# Mutating a minibinder against a Micromonospora heavy-metal-binding protein

The surface covered by the binder comprised an exposed strand edge, a neighbouring helix and nearby loops of a heavy-metal-binding protein from Micromonospora. All structures and outcomes here were computed by a predictive model, and real binding may differ.

Target sequence: MADRTVVHSGIVCSHPQPSVAEAYQDIMNAALHNGFHAVVGLRFVGNKHVFRSAATAGHYIQAYGTGIVWQQ

Starting binder, 89 residues: SSDEVEFPGVFPVNPRSPEDMEAHRRVLIALIAHVAGSEELRRRLREQIDAIVRAYREEGLSPRRAMRRMSRLLRRLRRLLVEVDRAQQ

Predicted complex (target, then binder):
Amino acid sequence: MADRTVVHSGIVCSHPQPSVAEAYQDIMNAALHNGFHAVVGLRFVGNKHVFRSAATAGHYIQAYGTGIVWQQ
Amino acid sequence: SSDEVEFPGVFPVNPRSPEDMEAHRRVLIALIAHVAGSEELRRRLREQIDAIVRAYREEGLSPRRAMRRMSRLLRRLRRLLVEVDRAQQ
């Protein structure tokens, strides 16, 4: 049985970022600022291979997910 | 070509338990696996992550302090990833 009931949810995403590491930090910060308690469905999308750095011009990585608020 | 990687599970903004901290560890471990460098460097970075988790789990490091340490490690990994990618061009 789940410990918590989800009472609110919404889409969260990062800005375009040069790496997965920065995209992850950015989406977690976005979730925090929007009052979410957690992110589910976390995924990273890139215009090239996600785990390559963006040192090469013209590629970006963005993180997407669903922010959720638990009943407390 | 475009790419997408999904991480299953729940990623708490403010982790409250060792299980919550493990979710963040999974992302960091995946990042380390893609840092092009020596296996020794990858092992040392994994050990640094494990030390943060141990400090949180066993030594009373607060969740906020644990996340702050992980954020610093993420910034260092970003620099290393850029350096390694340039070296492989």

Every mutation was made in the binder, and each mutant was built from and compared with the running best, initially the starting design.

## Mutant 1

Glu4Ala, Glu6Asp and Phe7Arg altered the binder's first strand and following loop. Both glutamates had touched target Arg43, Glu4 through a salt bridge, while Phe7 lay against target Phe44 and Phe51.

The mutant ranked far worse, with no reliable bound structure. Losing a salt bridge while putting charge among aromatic rings was a plausible cause.

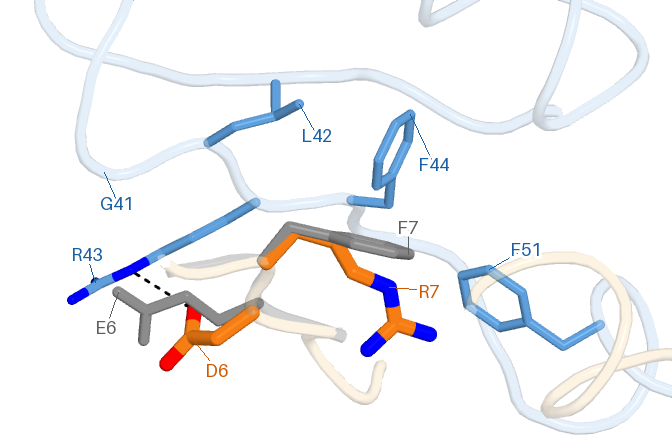
Phe7Arg and Glu6Asp near target Arg43, Phe44 and Phe51, with old side chains gray, new ones orange and target residues blue. Only one of the repeated predictions is pictured each time, with dashes for its possible hydrogen bonds; the text goes by what most predictions agree on, which may be fewer bonds.

## Mutant 2

Ser1Tyr, Glu4Trp, Phe7Trp and Leu31Phe introduced larger aromatics. Ser1 had only grazed the target, Glu4 paired with target Arg43, and Phe7 and Leu31 both touched target Phe51.

Predicted affinity fell sharply, and the model could not place the binder confidently. Crowding or the lost charge pair may have been responsible.

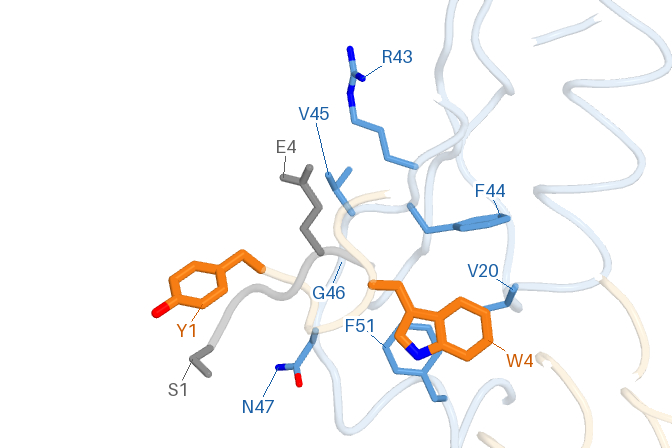
Glu4Trp and Ser1Tyr beside target Arg43, Val45 and Asn47.

## Mutant 3

Asp3Leu, Glu4Lys and Gly9Leu came next. Asp3 had hydrogen-bonded to the backbone of target Gly46 and Val50, Glu4 faced target Arg43, and Gly9 made little contact.

This mutant was far inferior by the score and had no dependable pose. Lys4 would have turned attraction to target Arg43 into repulsion.

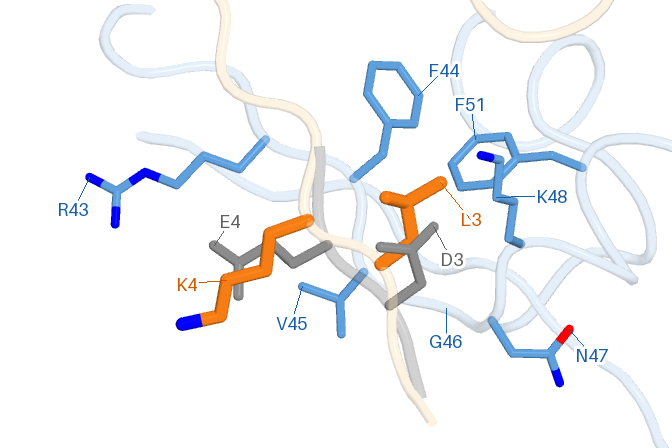
Asp3Leu and Glu4Lys along target Arg43 to Lys48.

## Mutant 4

Val13Arg, Leu31Met, Leu74Lys and Arg78Pro were combined. Val13 had rested on target Ala31, Leu32 and His37, both leucines touched target Ala21, and Arg78 paired with target Glu22.

By the model, binding became far less likely, and no clear complex emerged. Charges at greasy contacts and a helix-breaking proline were all suspects.

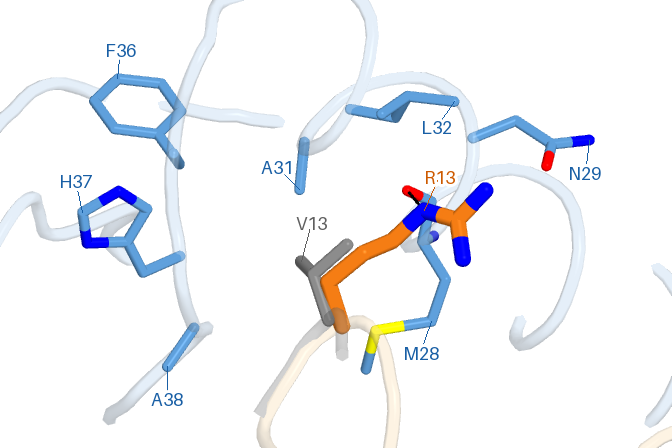
Val13Arg near target Ala31, Leu32 and His37.

## Mutant 5

The mutations were Val5Ile, Ser71Leu, Leu74Ala and Asp85Glu. Val5 had touched target Val50 and Phe51, Ser71 brushed target Gln25, Leu74 met target Ala21 and Tyr24, and Asp85 formed a salt bridge with target Arg52.

The ranking was essentially unchanged, so the starting design stayed. Leu71 gained packing on target Gln25, perhaps offsetting lost contacts with target Val50, Tyr24 and Arg52.

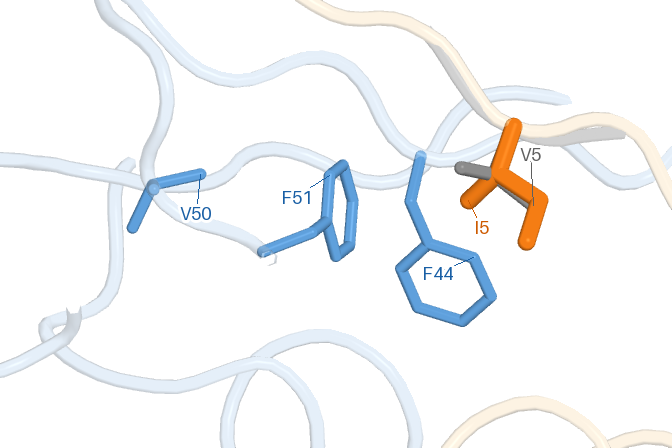
Val5Ile beside target Phe44, Val50 and Phe51.

## Mutant 6

Ser1Gln, Ser2Asp, Val5Tyr and Glu6Leu changed the binder's amino terminus. The serines had scarcely reached the target, Val5 made a backbone hydrogen bond with target Phe44, and Glu6 touched target Arg43.

The mutant ranked worse and its placement was uncertain. Tyrosine may have been too bulky here, or leucine a poor neighbour for the arginine.

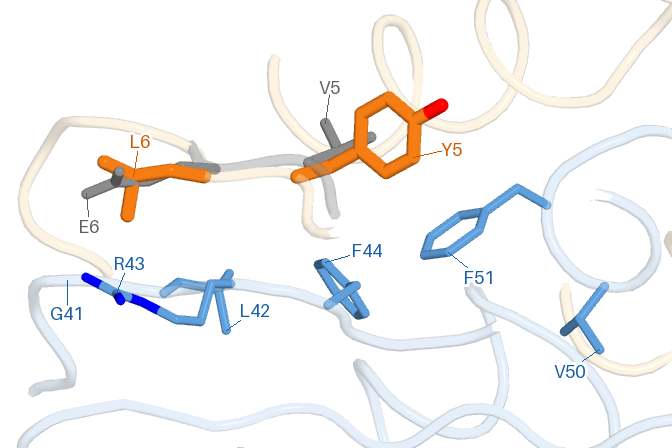
Val5Tyr and Glu6Leu near target Arg43, Phe44 and Phe51.

## Mutant 7

Ser2Gly changed a peripheral residue, and Arg78Tyr replaced the salt-bridge partner of target Glu22.

Predicted affinity rose, making this the running best. Tyr78 settled against target Ser19 and Ala54, binder His24 reached target Met28, and binder Arg16 no longer sat close to the similarly charged target Arg4. Better packing and less repulsion probably outweighed the lost salt bridge.

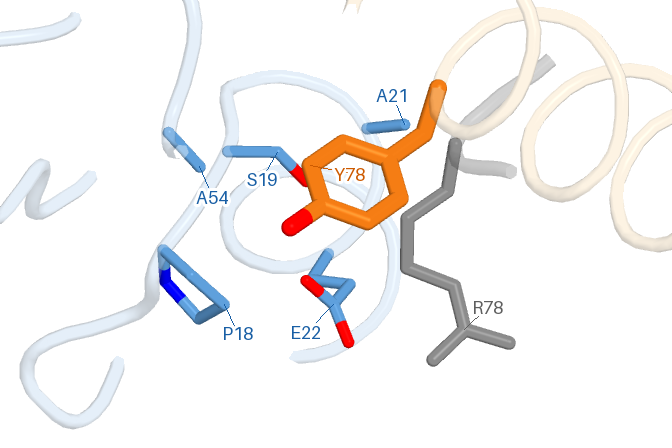
Arg78Tyr among target Ser19, Glu22 and Ala54.

## Mutant 8

Asp3Leu, Leu31Ser and Tyr78Phe were tested together. Asp3 had bonded to target Gly46 and Val50, Leu31 contacted target Val20, Ala21 and Phe51, and Tyr78 touched target Ser19 and Ala54.

The result ranked far worse, without a trustworthy pose. A small polar serine could have left a gap at a hydrophobic contact, although Asp3Leu had also featured in mutant 3.

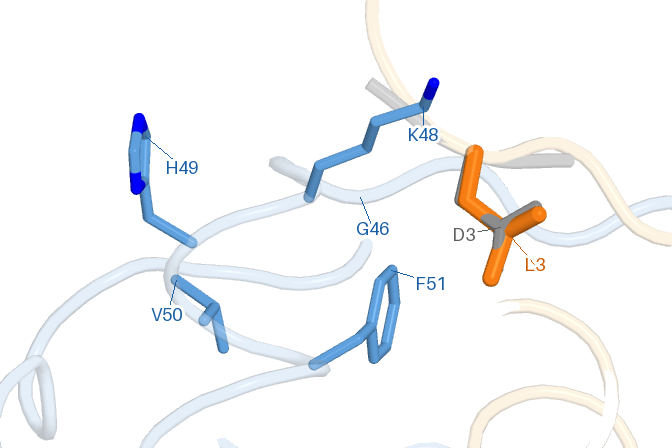
Asp3Leu beside target Gly46, His49 and Val50.

## Mutant 9

Ser1Val and Asp20Glu changed residues at the fringe of the interface, while Val10Thr changed one lying on target Val40 and Trp70.

This combination was inferior by the score. Thr10 kept both contacts and Glu20 gained a salt bridge with target Arg4, but binder Arg16 again approached that arginine. The renewed repulsion, or a hydroxyl on a nonpolar patch, may have outweighed the gain.

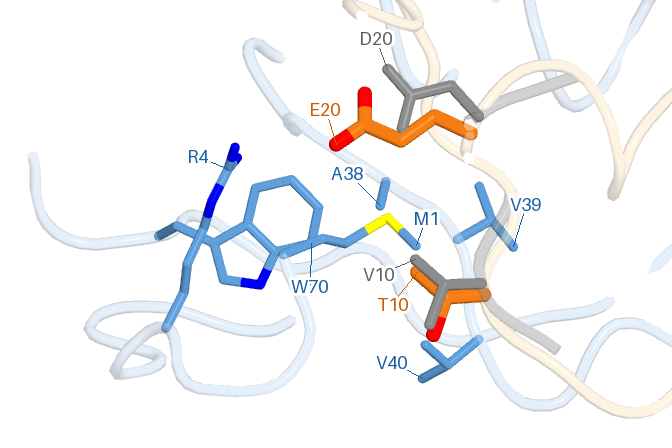
Val10Thr and Asp20Glu with target Val40, Trp70, Met1 and Arg4.

## Mutant 10

Gly2Ser, Val27Phe and Leu74Ala were introduced. Gly2 had made little contact, Val27 touched only target Tyr24, and Leu74 lay by target Ala21 and Tyr24.

Predicted affinity rose greatly, and the mutant became the running best. Phe27 spanned target Val20, Tyr24 and Phe44, while Ala74 retained the leucine's partners. The ring probably filled space between the target's helix and strand, though its effect was not isolated.

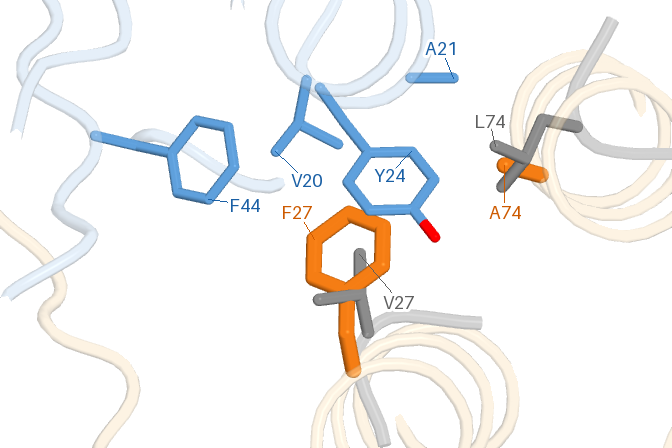
Val27Phe and Leu74Ala near target Val20, Ala21, Tyr24 and Phe44.

## Mutant 11

Phe27Val, Ala74Leu and Asp85Glu followed. Phe27 had bridged target Val20, Tyr24 and Phe44, Ala74 touched target Ala21 and Tyr24, and Asp85 paired with target Arg52.

The model judged binding far less likely. Val27 reached only target Tyr24, Glu85 lost the salt bridge, and binder Phe11 shed packing contacts. This supported, without proving, the value of Phe27.

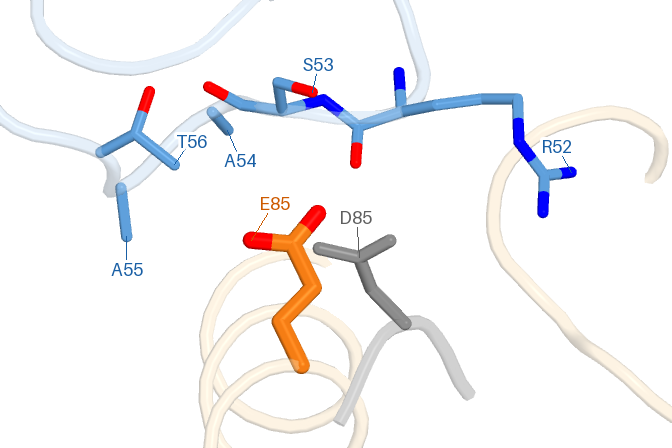
Asp85Glu near target Arg52, Ser53 and Ala55.

## Mutant 12

Asn14Ser shortened a residue that skimmed target Leu32 and His37, and Ala74Gly removed a methyl group from beside target Ala21 and Tyr24.

The mutant ranked far worse, and no convincing complex was predicted. Glycine may have loosened the binder's third helix, but the cause remained unclear.

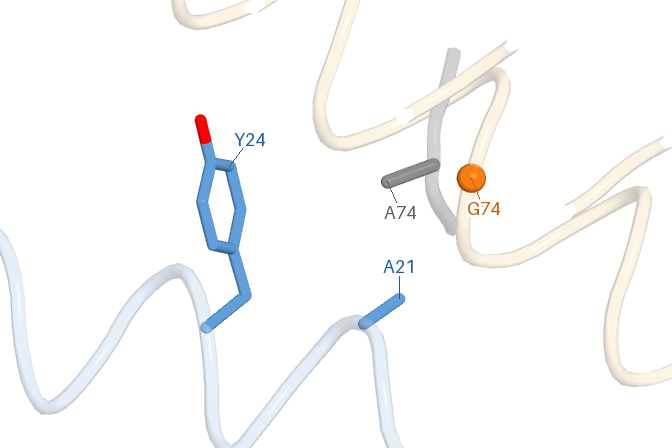
Ala74Gly opposite target Ala21 and Tyr24.

## Mutant 13

Arg25Ile, Ala74Leu, Tyr78Arg and Asp85Glu were combined. Arg25 had no lasting target contact, Ala74 touched target Ala21 and Tyr24, Tyr78 met target Ser19 and Ala54, and Asp85 paired with target Arg52.

The mutant was superior by the score and became the running best. The binder shifted position: Arg78 now hydrogen-bonded to target Tyr24, Glu85 bonded to the backbone of target Val20 and Ala21, and Phe27 reached target Leu42. Leu74 hardly made contact, and Ile25 stayed clear. The benefit probably came from the new arrangement as a whole, since Glu85 had formed no such bonds in earlier mutants.

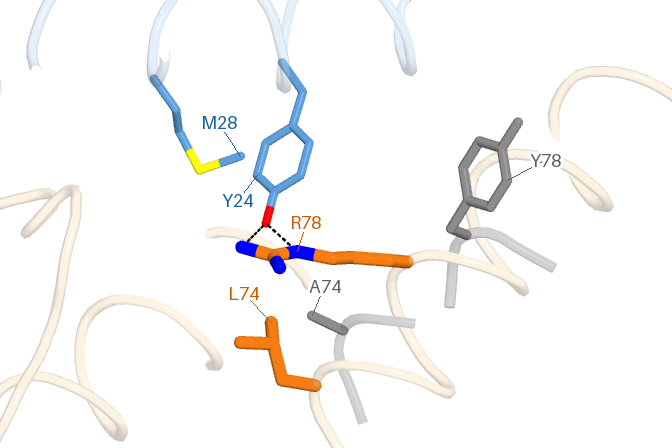
Tyr78Arg and Ala74Leu near target Tyr24 and Met28, with the old binder laid onto the new pose.

## Mutant 14

Glu4Ala removed the side chain paired with target Arg43, and Leu31Met replaced one nestled among target Val20, Tyr24 and Phe44.

Predicted affinity fell steeply. The salt bridge vanished, as did the backbone bond between binder Asp3 and target Gly46, and both Met31 and binder Phe11 lost touch with target Tyr24. Strand pairing and hydrophobic packing both appeared weakened.

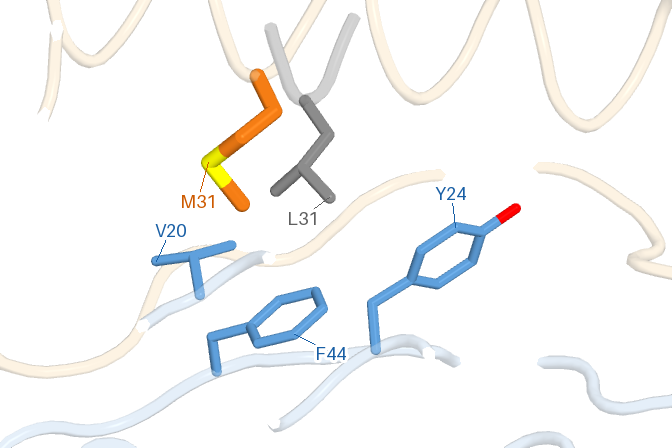
Leu31Met among target Val20, Tyr24 and Phe44.

## Mutant 15

The mutations were Val5Tyr, Phe11Val, Pro12Ile and His24Phe. Val5 had bonded to the backbone of target Phe44, Phe11 covered target Tyr24, Met28, Val39 and Leu42, Pro12 was peripheral, and binder His24 hydrogen-bonded to target Tyr24.

This mutant ranked worse. Tyr5 gained packing on target Phe44 and Ile12 on target Trp70, but binder Phe7 and Phe27 lost that phenylalanine. Val11 covered less surface, and Phe24 could not make the hydrogen bond. The new peripheral contacts apparently did not repay these central losses.

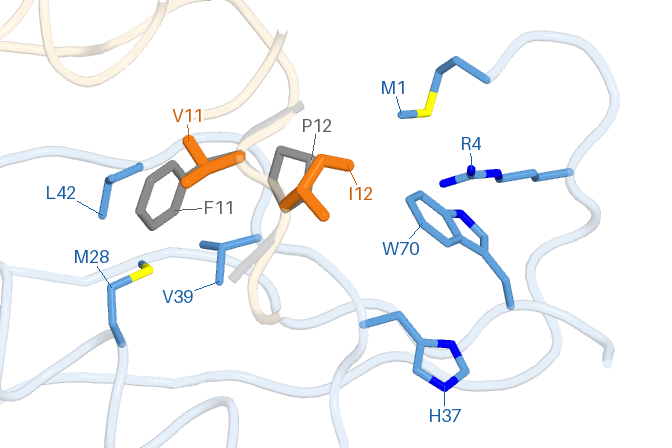
Phe11Val and Pro12Ile near target Met28, Val39, Leu42 and Trp70.

## Mutant 16

Leu31Met and Arg78Pro changed two neighbours of target Tyr24, the leucine packing against it and the arginine also hydrogen-bonding to it.

The mutant was far inferior by the score. Neither new residue held that tyrosine, and binder Phe11 and Leu81 lost it too. Proline probably distorted the helix, while methionine repeated the contact loss seen in mutant 14.

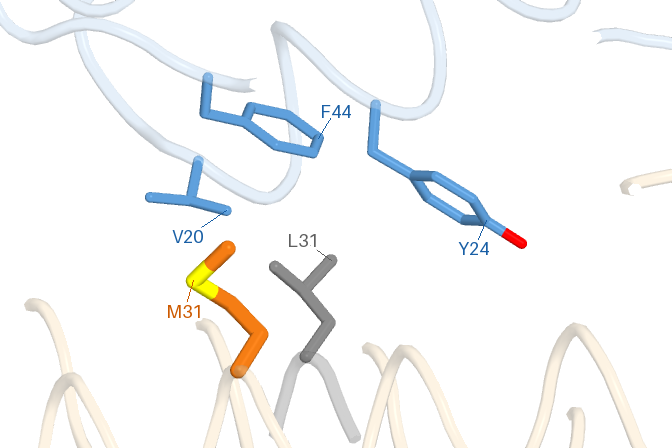
Leu31Met beside target Val20, Tyr24 and Phe44.

## What the target wanted from a binder

Mutant 13 was the overall best, ranking far better than the start with a confidently predicted interface. After reversions, it differed only by Arg25Ile, Val27Phe and Asp85Glu.

Final binder: SSDEVEFPGVFPVNPRSPEDMEAHIRFLIALIAHVAGSEELRRRLREQIDAIVRAYREEGLSPRRAMRRMSRLLRRLRRLLVEVERAQQ

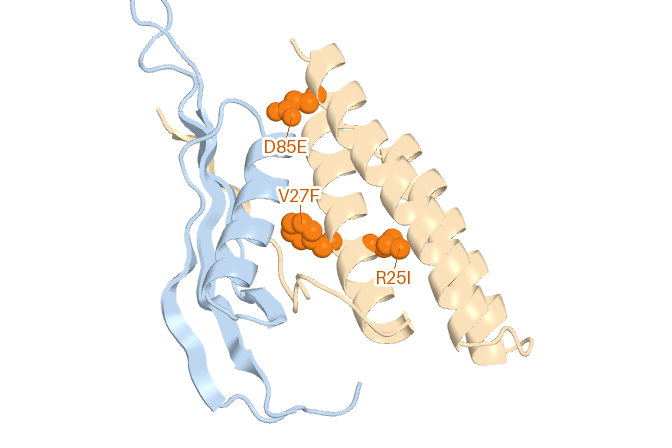
The final complex, with the target pale blue, the binder pale orange and side chains that differ from the start as orange spheres.

The predictions favored backbone pairing of binder residues 3, 5, 7, 11 and 13 along the target's edge from His37 to Gly46, with glutamates at binder positions 4 and 6 facing target Arg43. They also favored hydrophobic side chains: binder Phe7, Phe11, Phe27 and Leu31 over target Val20, Tyr24, Met28, Leu42 and Phe44, flanked by binder Val10 and Val13. In the final pose, binder His24 and Arg78 hydrogen-bonded to target Tyr24, and binder Glu85 to the backbone of target Val20 and Ala21.

Although no mutation was tested alone, the predictions argued against replacing binder Glu4 or Leu31, shrinking Phe11 or Phe27, placing charges on hydrophobic patches, and putting proline or glycine into the third helix.